Q: What are the target and the starting design?

A: The target is a DUF2963 domain-containing protein from Paulownia witches'-broom phytoplasma, possibly just one domain of it: MYSYDGKTIYSITEYDSKTRNLIKKTLYYSNGKISYITEYNPQTGNEIKYIAYKKDGKTIDSIIEYDPQIENRTKYTLYNSDGTIKMVQTF

The binder is a nanobody that starts as: QVQLQESGGGLVQPGGSLRLSCAASGRTTNIRRASWFRQAPGKEREFVAVAHVRVNLTFYADSVQGRFTVSRDDAKNTVYLQMNSLKPEDTAVYYCAIEQLINLREVAFYWGQGTQVTVSA

This is the structural model for those sequences.
Amino acid sequence: MYSYDGKTIYSITEYDSKTRNLIKKTLYYSNGKISYITEYNPQTGNEIKYIAYKKDGKTIDSIIEYDPQIENRTKYTLYNSDGTIKMVQTF
Amino acid sequence: QVQLQESGGGLVQPGGSLRLSCAASGRTTNIRRASWFRQAPGKEREFVAVAHVRVNLTFYADSVQGRFTVSRDDAKNTVYLQMNSLKPEDTAVYYCAIEQLINLREVAFYWGQGTQVTVSA
């Protein structure tokens, strides 16, 4: 069921077909549950979106979104267990 | 390459406090996240806390929210986990982890060796 060594946490990386640069990385626990997903701009390597999951690996805990046009503008959305929005904050 | 070394673990009574340190050495540029995970015997490794480097945001697992605080000292290349109001359920090996952008095609994820925290009456 679970790995005792914890070092079997693994990732799957996806790449843009034209540039071959990374566009998405999904981190998994050894039991197949998703921990988080990062999406990237393949032109710059900058993060576009970061999606964290709750312990169940199915329910979104929070999302960070970075504005590709407005440097350092960041939107954070926190979710309740039922999938409704708990909080939204812009930096 | 980045090498991570945790320290500060130990035996503490319920309600006590500990401060864990994770010192990073080597090539430490372009770090995106510094985080803490923990693993109790017979259980899966679980997320504890994360500090996002490019934005000043920190997140915590529900089980530690309000009791644990993650912080960074960039001058020392060190990440901390302040653990207050400790409970027996917090007993685990604690691991720090660093996520680093290497180039446009590669993100590296580094683990420390772990430090034991034991909370017992």
């Amino acid at each position: 069921m679970y790995s005792y060594d914890g070092k079997t946490i693994y990732s799957i990386t996806e790449y843009d077909s034209k540039t071959r640069n990374l566009i998405k990385k999904t981190l998994y626990y050894s039991n197949g549950k998703i921990s988080y997903i990062t999406e990237y701009n393949p032109q710059t390597g900058n993060e576009i979106k970061y999606i964290a999951y709750k312990k169940d690996g199915k329910t979104i805990d929070s999302i960070i979104e970075y504005d590709p046009q407005i440097e350092n503008r960041t939107k954070y959305t926190l979710y309740n267990s039922d999938g409704t929005i708990k909080m939204v904050q812009t930096f | 390459q980045v090498q991570l070394q945790e320290s500060g673990g130990g035996l503490v009574q319920p309600g006590g406090s500990l401060r864990l340190s994770c010192a990073a050495s080597g090539r430490t540029t372009n770090i995106r996240r510094a985080s803490w995970f923990r693993q109790a015997p017979g259980k899966e490794r679980e997320f504890v806390a994360v500090a996002h480097v490019r934005v000043n945001l920190t997140f915590y697992a529900d089980s530690v929210q309000g009791r644990f605080t993650v912080s960074r000292d960039d001058a020392k290349n060190t990440v901390y986990l302040q653990m207050n109001s400790l409970k027996p359920e917090d007993t685990a090996v604690y691991y720090c982890a660093i996520e680093q952008l290497i180039n446009l095609r590669e993100v590296a994820f580094y683990w420390g060796q772990g430090t034991q925290v034991t909370v017992s009456a």

Numbering runs sequentially along each chain, with no antibody scheme. All structures and outcomes here are computed, not measured, so real binding could differ.

Q: How does the nanobody sit?

A: It lies across the target's strands and adjoining loops. Its CDR2 residues His52, Val55, Leu57 and Phe59 cover a patch that includes target Tyr50, Ile64, Tyr66 and Tyr76. CDR3 runs from target Tyr36 and Lys25 to the loops around Asn21 and Gly45. In CDR1, Arg33 forms a salt bridge with target Glu47, while framework Arg45 and Trp111 rest on target Ile9.

Q: What happens in the first trial, with F59R in CDR2 and R105Y in CDR3?

A: Predicted affinity increases greatly, and this design becomes the parent. Phe59 lies against target Ile64 and Tyr76, whereas Arg59 meets target Ala52 and forms a salt bridge with Asp61. Arg105 hydrogen-bonds to the target's Thr19 to Asn21 stretch, which Tyr105 only grazes. Pairing the charge of Asp61 is a plausible source of the gain, but the mutations come together, so neither can take the credit.

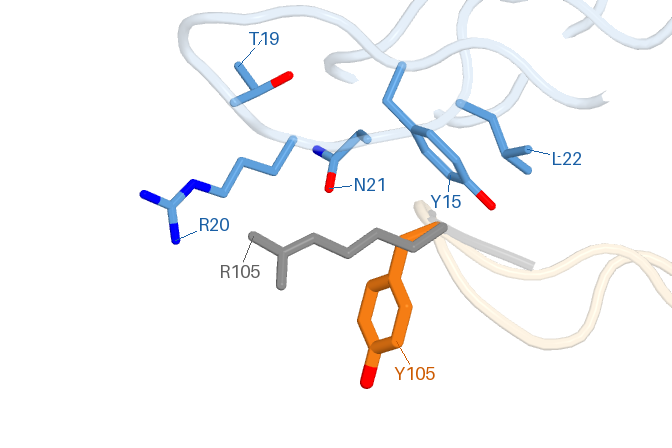
R105Y beside target Tyr15, Thr19, Arg20, Asn21 and Leu22, with the old side chain gray, the new one orange and target residues blue. Only one of the repeated predictions is pictured each time, with dashes for its possible hydrogen bonds; a bond that most other predictions lack is treated as absent in the text.

Q: What about L57D in CDR2 with L104V in CDR3?

A: Predicted affinity is lower. Asp57 gains a salt bridge with target Arg73 but gives up the leucine's contacts with Ile64, Tyr76 and Phe91, and the bridge from binder Arg59 to target Asp61 disappears. Val104 keeps the leucine's contacts, including a backbone hydrogen bond with target Leu22. The likelier cost is therefore a charge placed where a hydrophobic side chain covers a greasy patch.

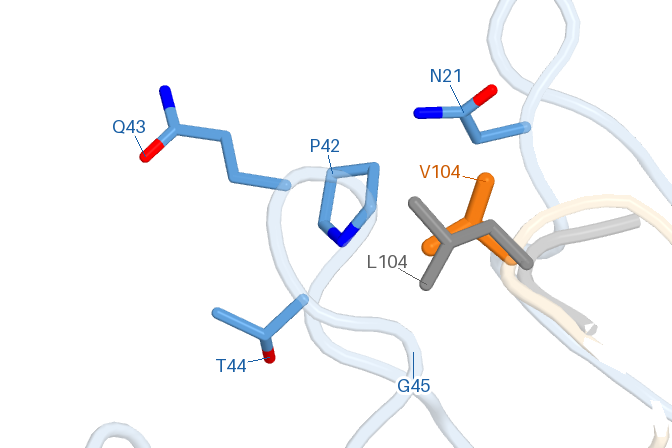
L104V near target Asn21, Thr44 and Gly45.

Q: And V55F with L57P, both in CDR2?

A: The pair decreases predicted affinity. Phe55 loses the valine's packing on target Tyr66 and Thr74, making a backbone hydrogen bond to Arg73 instead. Pro57 retains only Tyr76 of the leucine's three target partners, and binder Arg59 again parts from target Asp61. Proline is short and constrains the backbone, so the loop may cover this patch less well.

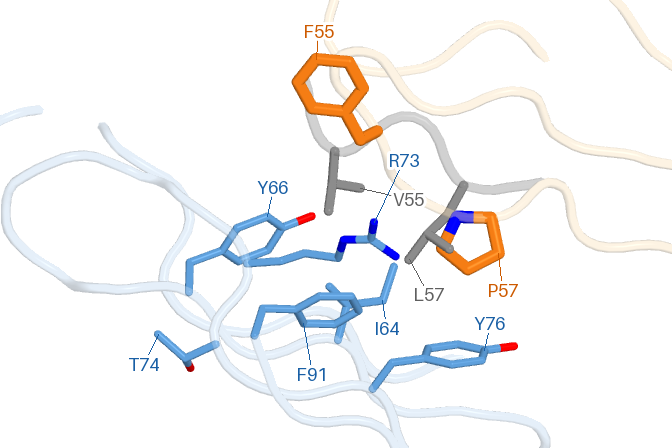
L57P and V55F among target Ile64, Tyr66, Arg73, Thr74, Tyr76 and Phe91.

Q: How does R32L in CDR1 fare with L101Y in CDR3?

A: Predicted affinity decreases sharply. Binder position 32 hardly reaches the target with either residue. Leu101 rests on target Gly45, while Tyr101 packs against Tyr40 and hydrogen-bonds to Glu71 and the backbone of Gly45 and Glu47. However, binder Leu104 loses its hold on target Asn21, Leu22 and Thr44. Accommodating the ring may pull that part of CDR3 away, though losing the arginine's charge could also matter.

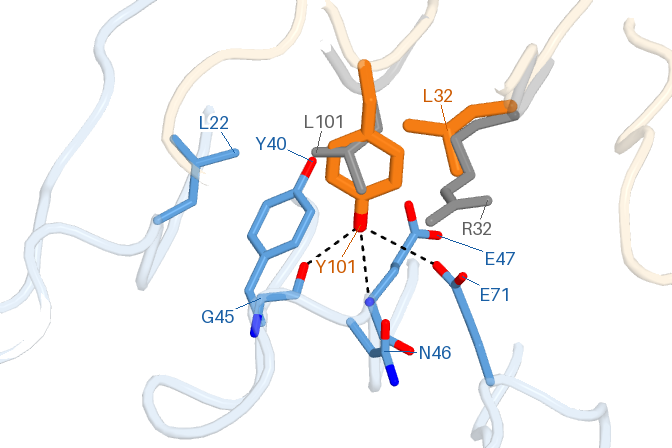
L101Y and R32L with target Tyr40, Gly45, Glu47 and Glu71.

Q: What does E99D do alone in CDR3?

A: It lowers predicted affinity. Like the glutamate, Asp99 forms a salt bridge with target Lys25 and a hydrogen bond to Tyr36, but it no longer packs on that tyrosine. Binder Val107 also shifts from target Lys25 toward Tyr40. Being one carbon shorter, aspartate probably reaches the same partners less comfortably.

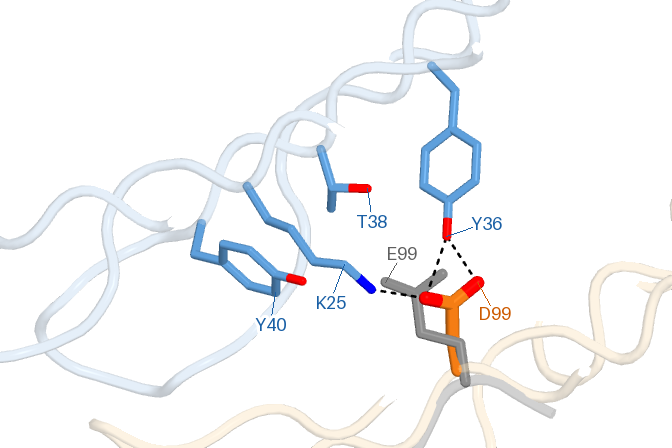
E99D beside target Lys25, Tyr36, Thr38 and Tyr40.

Q: What comes of R32Q with L104N?

A: Predicted affinity is about the same, and the parent stays. Gln32, like the arginine, only brushes target Glu47. Asn104 trades target Thr44 for Gly45 but keeps the Asn21 contact and the backbone hydrogen bond with Leu22. A bond between backbones needs no particular side chain, which may explain the tolerance.

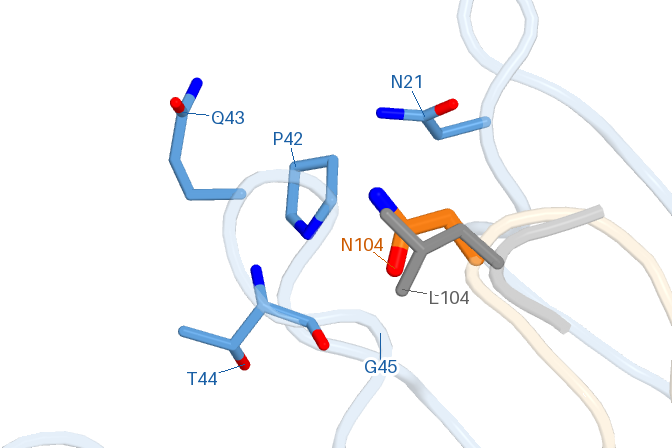
L104N near target Asn21, Thr44 and Gly45.

Q: What if V55F is paired with R59F?

A: Predicted affinity is much lower. This time Phe55 packs on target Tyr66, Asn72 and Arg73, but its binder neighbour Leu57 comes off target Tyr76 and Phe91. Phe59 touches target Ser62 and Tyr76 and cannot replace the salt bridge to Asp61. Both the lost charge pair and the disturbed hydrophobic packing could contribute.

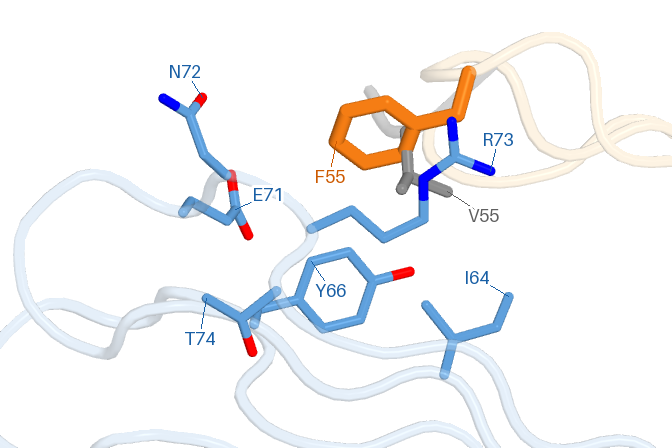
V55F beside target Tyr66, Asn72, Arg73 and Thr74.

Q: And R59F with F109Y in CDR3?

A: There is a large decrease in predicted affinity. Tyr109 sits on target Leu27 just as the phenylalanine does. Phe59 returns to target Ile64 and Tyr76 at the expense of the Asp61 bridge, and binder Arg45 leaves target Ile9. The larger change in contacts is at position 59, although an effect of the added hydroxyl cannot be excluded.

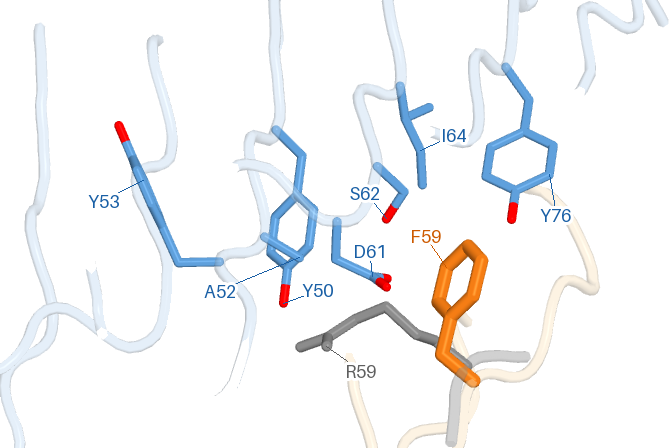
R59F among target Ala52, Asp61, Ile64 and Tyr76.

Q: What about V55I with L101R?

A: Predicted affinity increases, and both mutations are carried forward. Ile55 keeps target Tyr66, exchanges Thr74 for Ile64 and Arg73, and makes a backbone hydrogen bond to Arg73. Arg101 retains the leucine's contact with target Gly45, hydrogen-bonds to its backbone and adds packing on Tyr40. Binder Arg32 now forms salt bridges with target Glu47 and Glu71. Slightly more hydrophobic bulk at 55 and a flexible positive side chain near these acidic loops could each help.

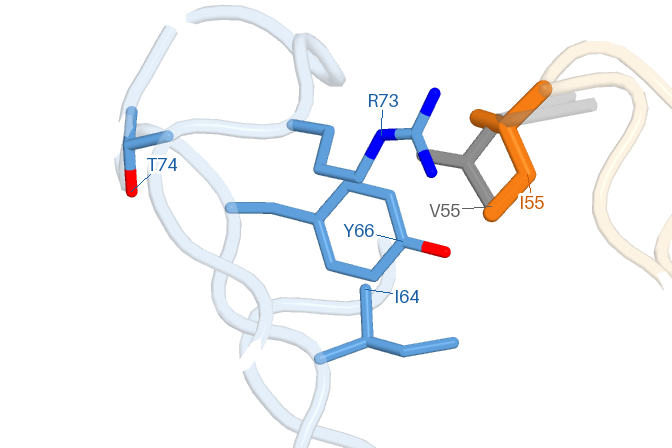
V55I with target Ile64, Tyr66, Arg73 and Thr74.

Q: How does the new parent take E99Y?

A: Its predicted affinity decreases. Tyr99 makes a hydrogen bond to target Tyr40 but loses the glutamate's salt bridge with Lys25 and its contacts with Tyr36. Taken with the aspartate result, this suggests that the site wants both a negative charge and glutamate's reach.

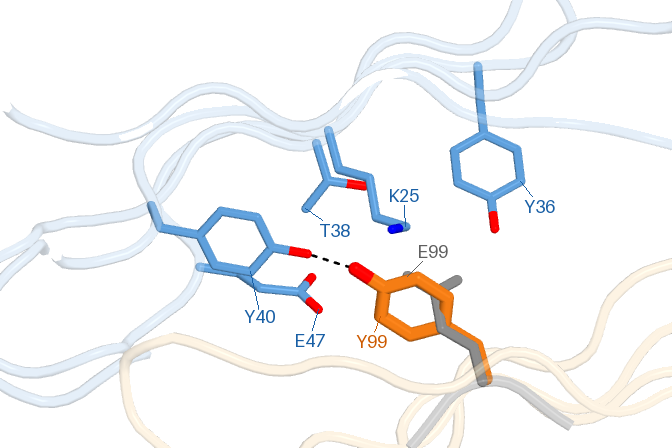
E99Y near target Lys25, Tyr36 and Tyr40.

Q: What follows from R59F with R101L?

A: Predicted affinity ends up far lower. Phe59 loses the bridge to target Asp61 and scarcely meets Tyr76. Leu101 still rests on target Gly45, but without the arginine's hydrogen bond or its packing on Tyr40. Binder Arg32 also lets go of target Glu47. Polar contacts thus vanish in two regions, and their shares of the loss cannot be separated.

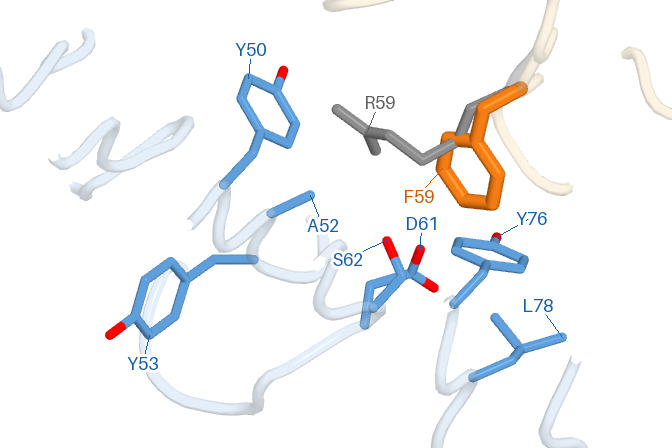
R59F beside target Ala52, Asp61 and Tyr76.

Q: And F109D alone?

A: Predicted affinity is higher, making this the parent. Phe109 lies on target Leu27, whereas Asp109 forms a salt bridge with Lys25, which binder Glu99 also pairs with. A second carboxylate at that lysine is apparently worth more than the ring's hydrophobic contact. Elsewhere, binder Arg59 shifts from target Ala52 to Leu78 and nears the like-charged Lys54, while keeping its bridge to Asp61.

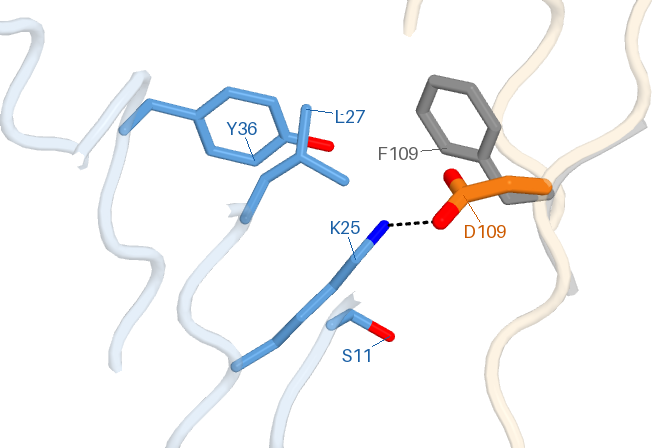
F109D with target Ser11, Lys25, Leu27 and Tyr36.

Q: What does Y105T do?

A: It leaves predicted affinity essentially unchanged. Threonine, like tyrosine, only skims target Tyr15, Arg20, Asn21 and Leu22, so the ring seems to contribute little. Binder Leu104 slips off target Thr44 at no evident cost.

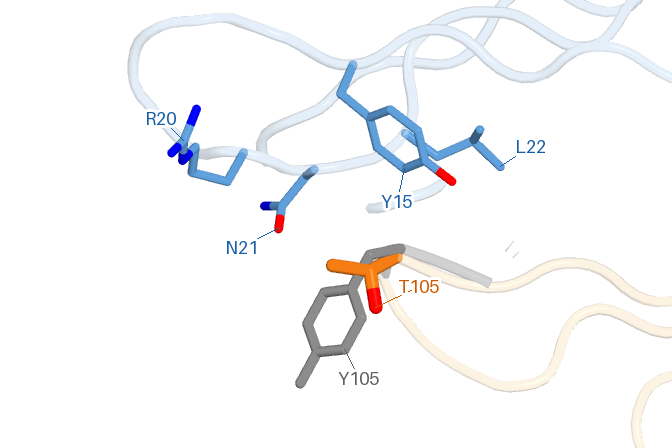
Y105T near target Tyr15, Arg20, Asn21 and Leu22.

Q: What about R54G in CDR2 with E99A?

A: Predicted affinity decreases steeply. Arg54's salt bridge to target Glu71 goes, as do Glu99's bonds to target Lys25 and Tyr36, and neither replacement makes a lasting contact. The nanobody shifts on the target, with its Arg101 now pairing with Glu71. Removing two charged anchors probably unsettles the fit, though the part played by Arg54 is not isolated.

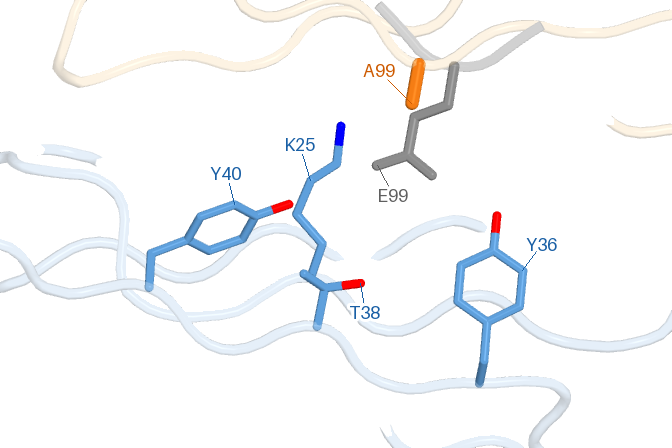
E99A beside target Lys25, Tyr36, Thr38 and Tyr40.

Q: How does L104N behave by itself?

A: Predicted affinity holds steady. Asn104 loses the leucine's contact with target Thr44 but preserves the packing on Asn21 and the backbone hydrogen bond with Leu22. This supports the idea that the backbone's placement matters more here than a hydrophobic side chain.

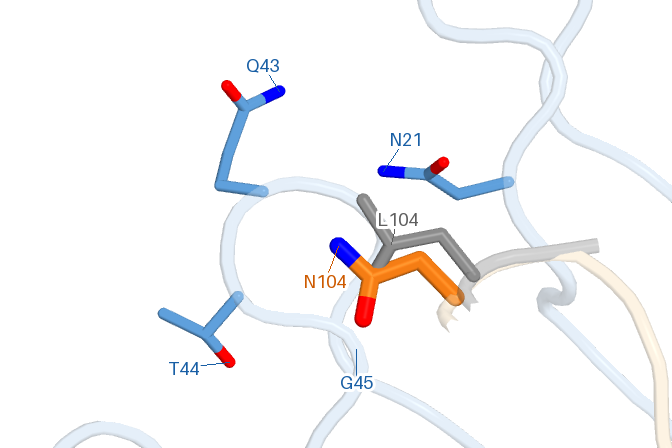
L104N with target Asn21, Gln43, Thr44 and Gly45.

Q: And Y105L?

A: There is no appreciable change in predicted affinity. Leucine makes the same glancing contact as tyrosine with target Tyr15 and the Arg20 to Leu22 stretch, apparently too slight for its hydrophobicity to count.

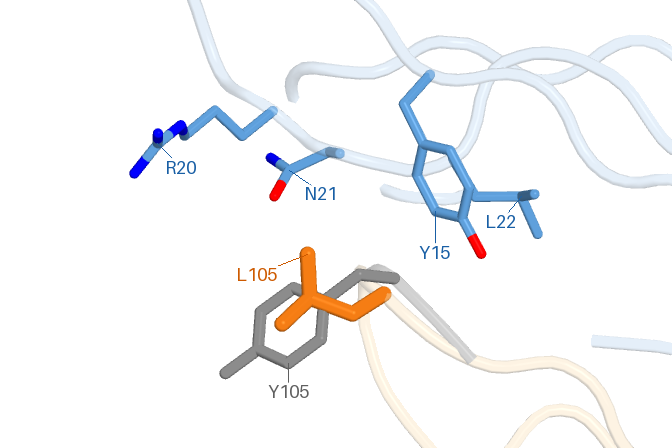
Y105L beside target Tyr15, Arg20, Asn21 and Leu22.

Q: What happens with R59F and Y105R, which restore two starting residues?

A: Predicted affinity is lower. Arg105 regains its hydrogen bonds to target Asn21 and the backbone of Thr19 and Arg20. Phe59 packs on target Ile64, Tyr76 and Leu78 but forfeits the Asp61 bridge. Every trial restoring Phe59 decreases predicted affinity, which points to that bridge, yet each includes a second mutation. Here, a positive charge beside target Arg20 might also be a cost.

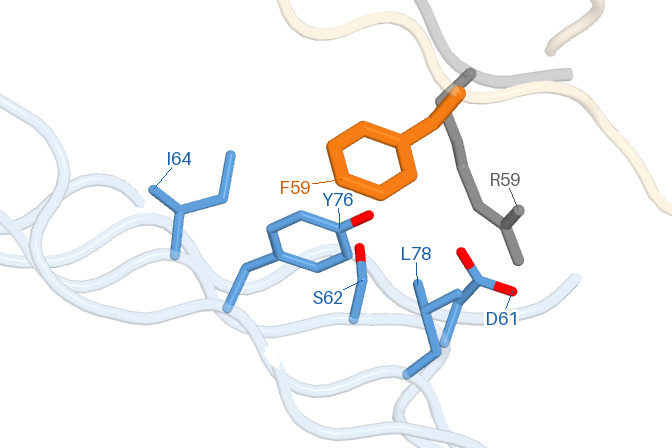
R59F among target Asp61, Ile64, Tyr76 and Leu78.

Q: What about Y105F?

A: Predicted affinity stays about level, so the parent is retained. Without the hydroxyl, the ring still makes only light contact with target Tyr15, Arg20, Asn21 and Leu22. Tyrosine, threonine, leucine and phenylalanine all appear interchangeable here.

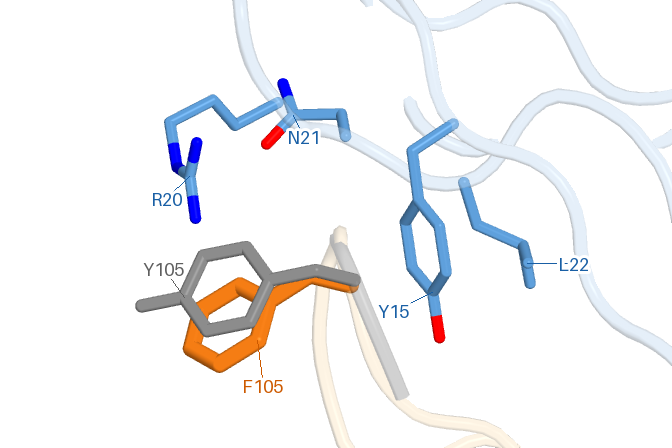
Y105F near target Tyr15, Arg20, Asn21 and Leu22.

Q: Which design comes out best overall?

A: The one carrying V55I, F59R, L101R, R105Y and F109D. Its predicted affinity is far higher than the starting design's, and its interface is modelled with confidence.

Its sequence is: QVQLQESGGGLVQPGGSLRLSCAASGRTTNIRRASWFRQAPGKEREFVAVAHVRINLTRYADSVQGRFTVSRDDAKNTVYLQMNSLKPEDTAVYYCAIEQRINLYEVADYWGQGTQVTVSA

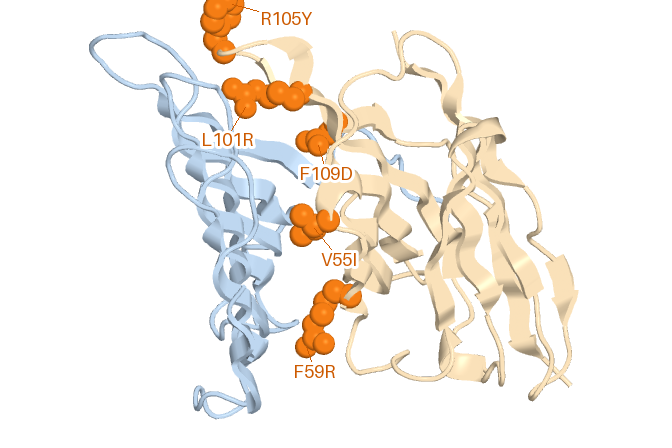
The whole final complex, with the target pale blue, the binder pale orange and the side chains that differ from the start as orange spheres.

Q: So what does this target want from a binder?

A: The predictions favor matched charges around a hydrophobic patch. The clearest evidence, from single mutations, is for acids at target Lys25: glutamate at binder 99, which also bonds to target Tyr36, and aspartate at 109. Evidence from paired mutations favors arginine at 59 for target Asp61, and arginine at 101 for target Tyr40 and Gly45. Binder Arg32, Arg33 and Arg54 meet the target's acidic Glu47 and Glu71.

On the patch formed by target Ile64, Tyr66 and Tyr76, the favored designs have medium-sized aliphatic residues, Ile55 and Leu57. Binder position 104 accepts leucine or asparagine, both keeping the backbone bond with target Leu22, and 105 accepts varied uncharged residues.

The predictions argue against shortening Glu99 or removing its charge. With less certainty, since these only appear in pairs, they also disfavor aspartate or proline at 57, phenylalanine at 55 or 59, and tyrosine at 101.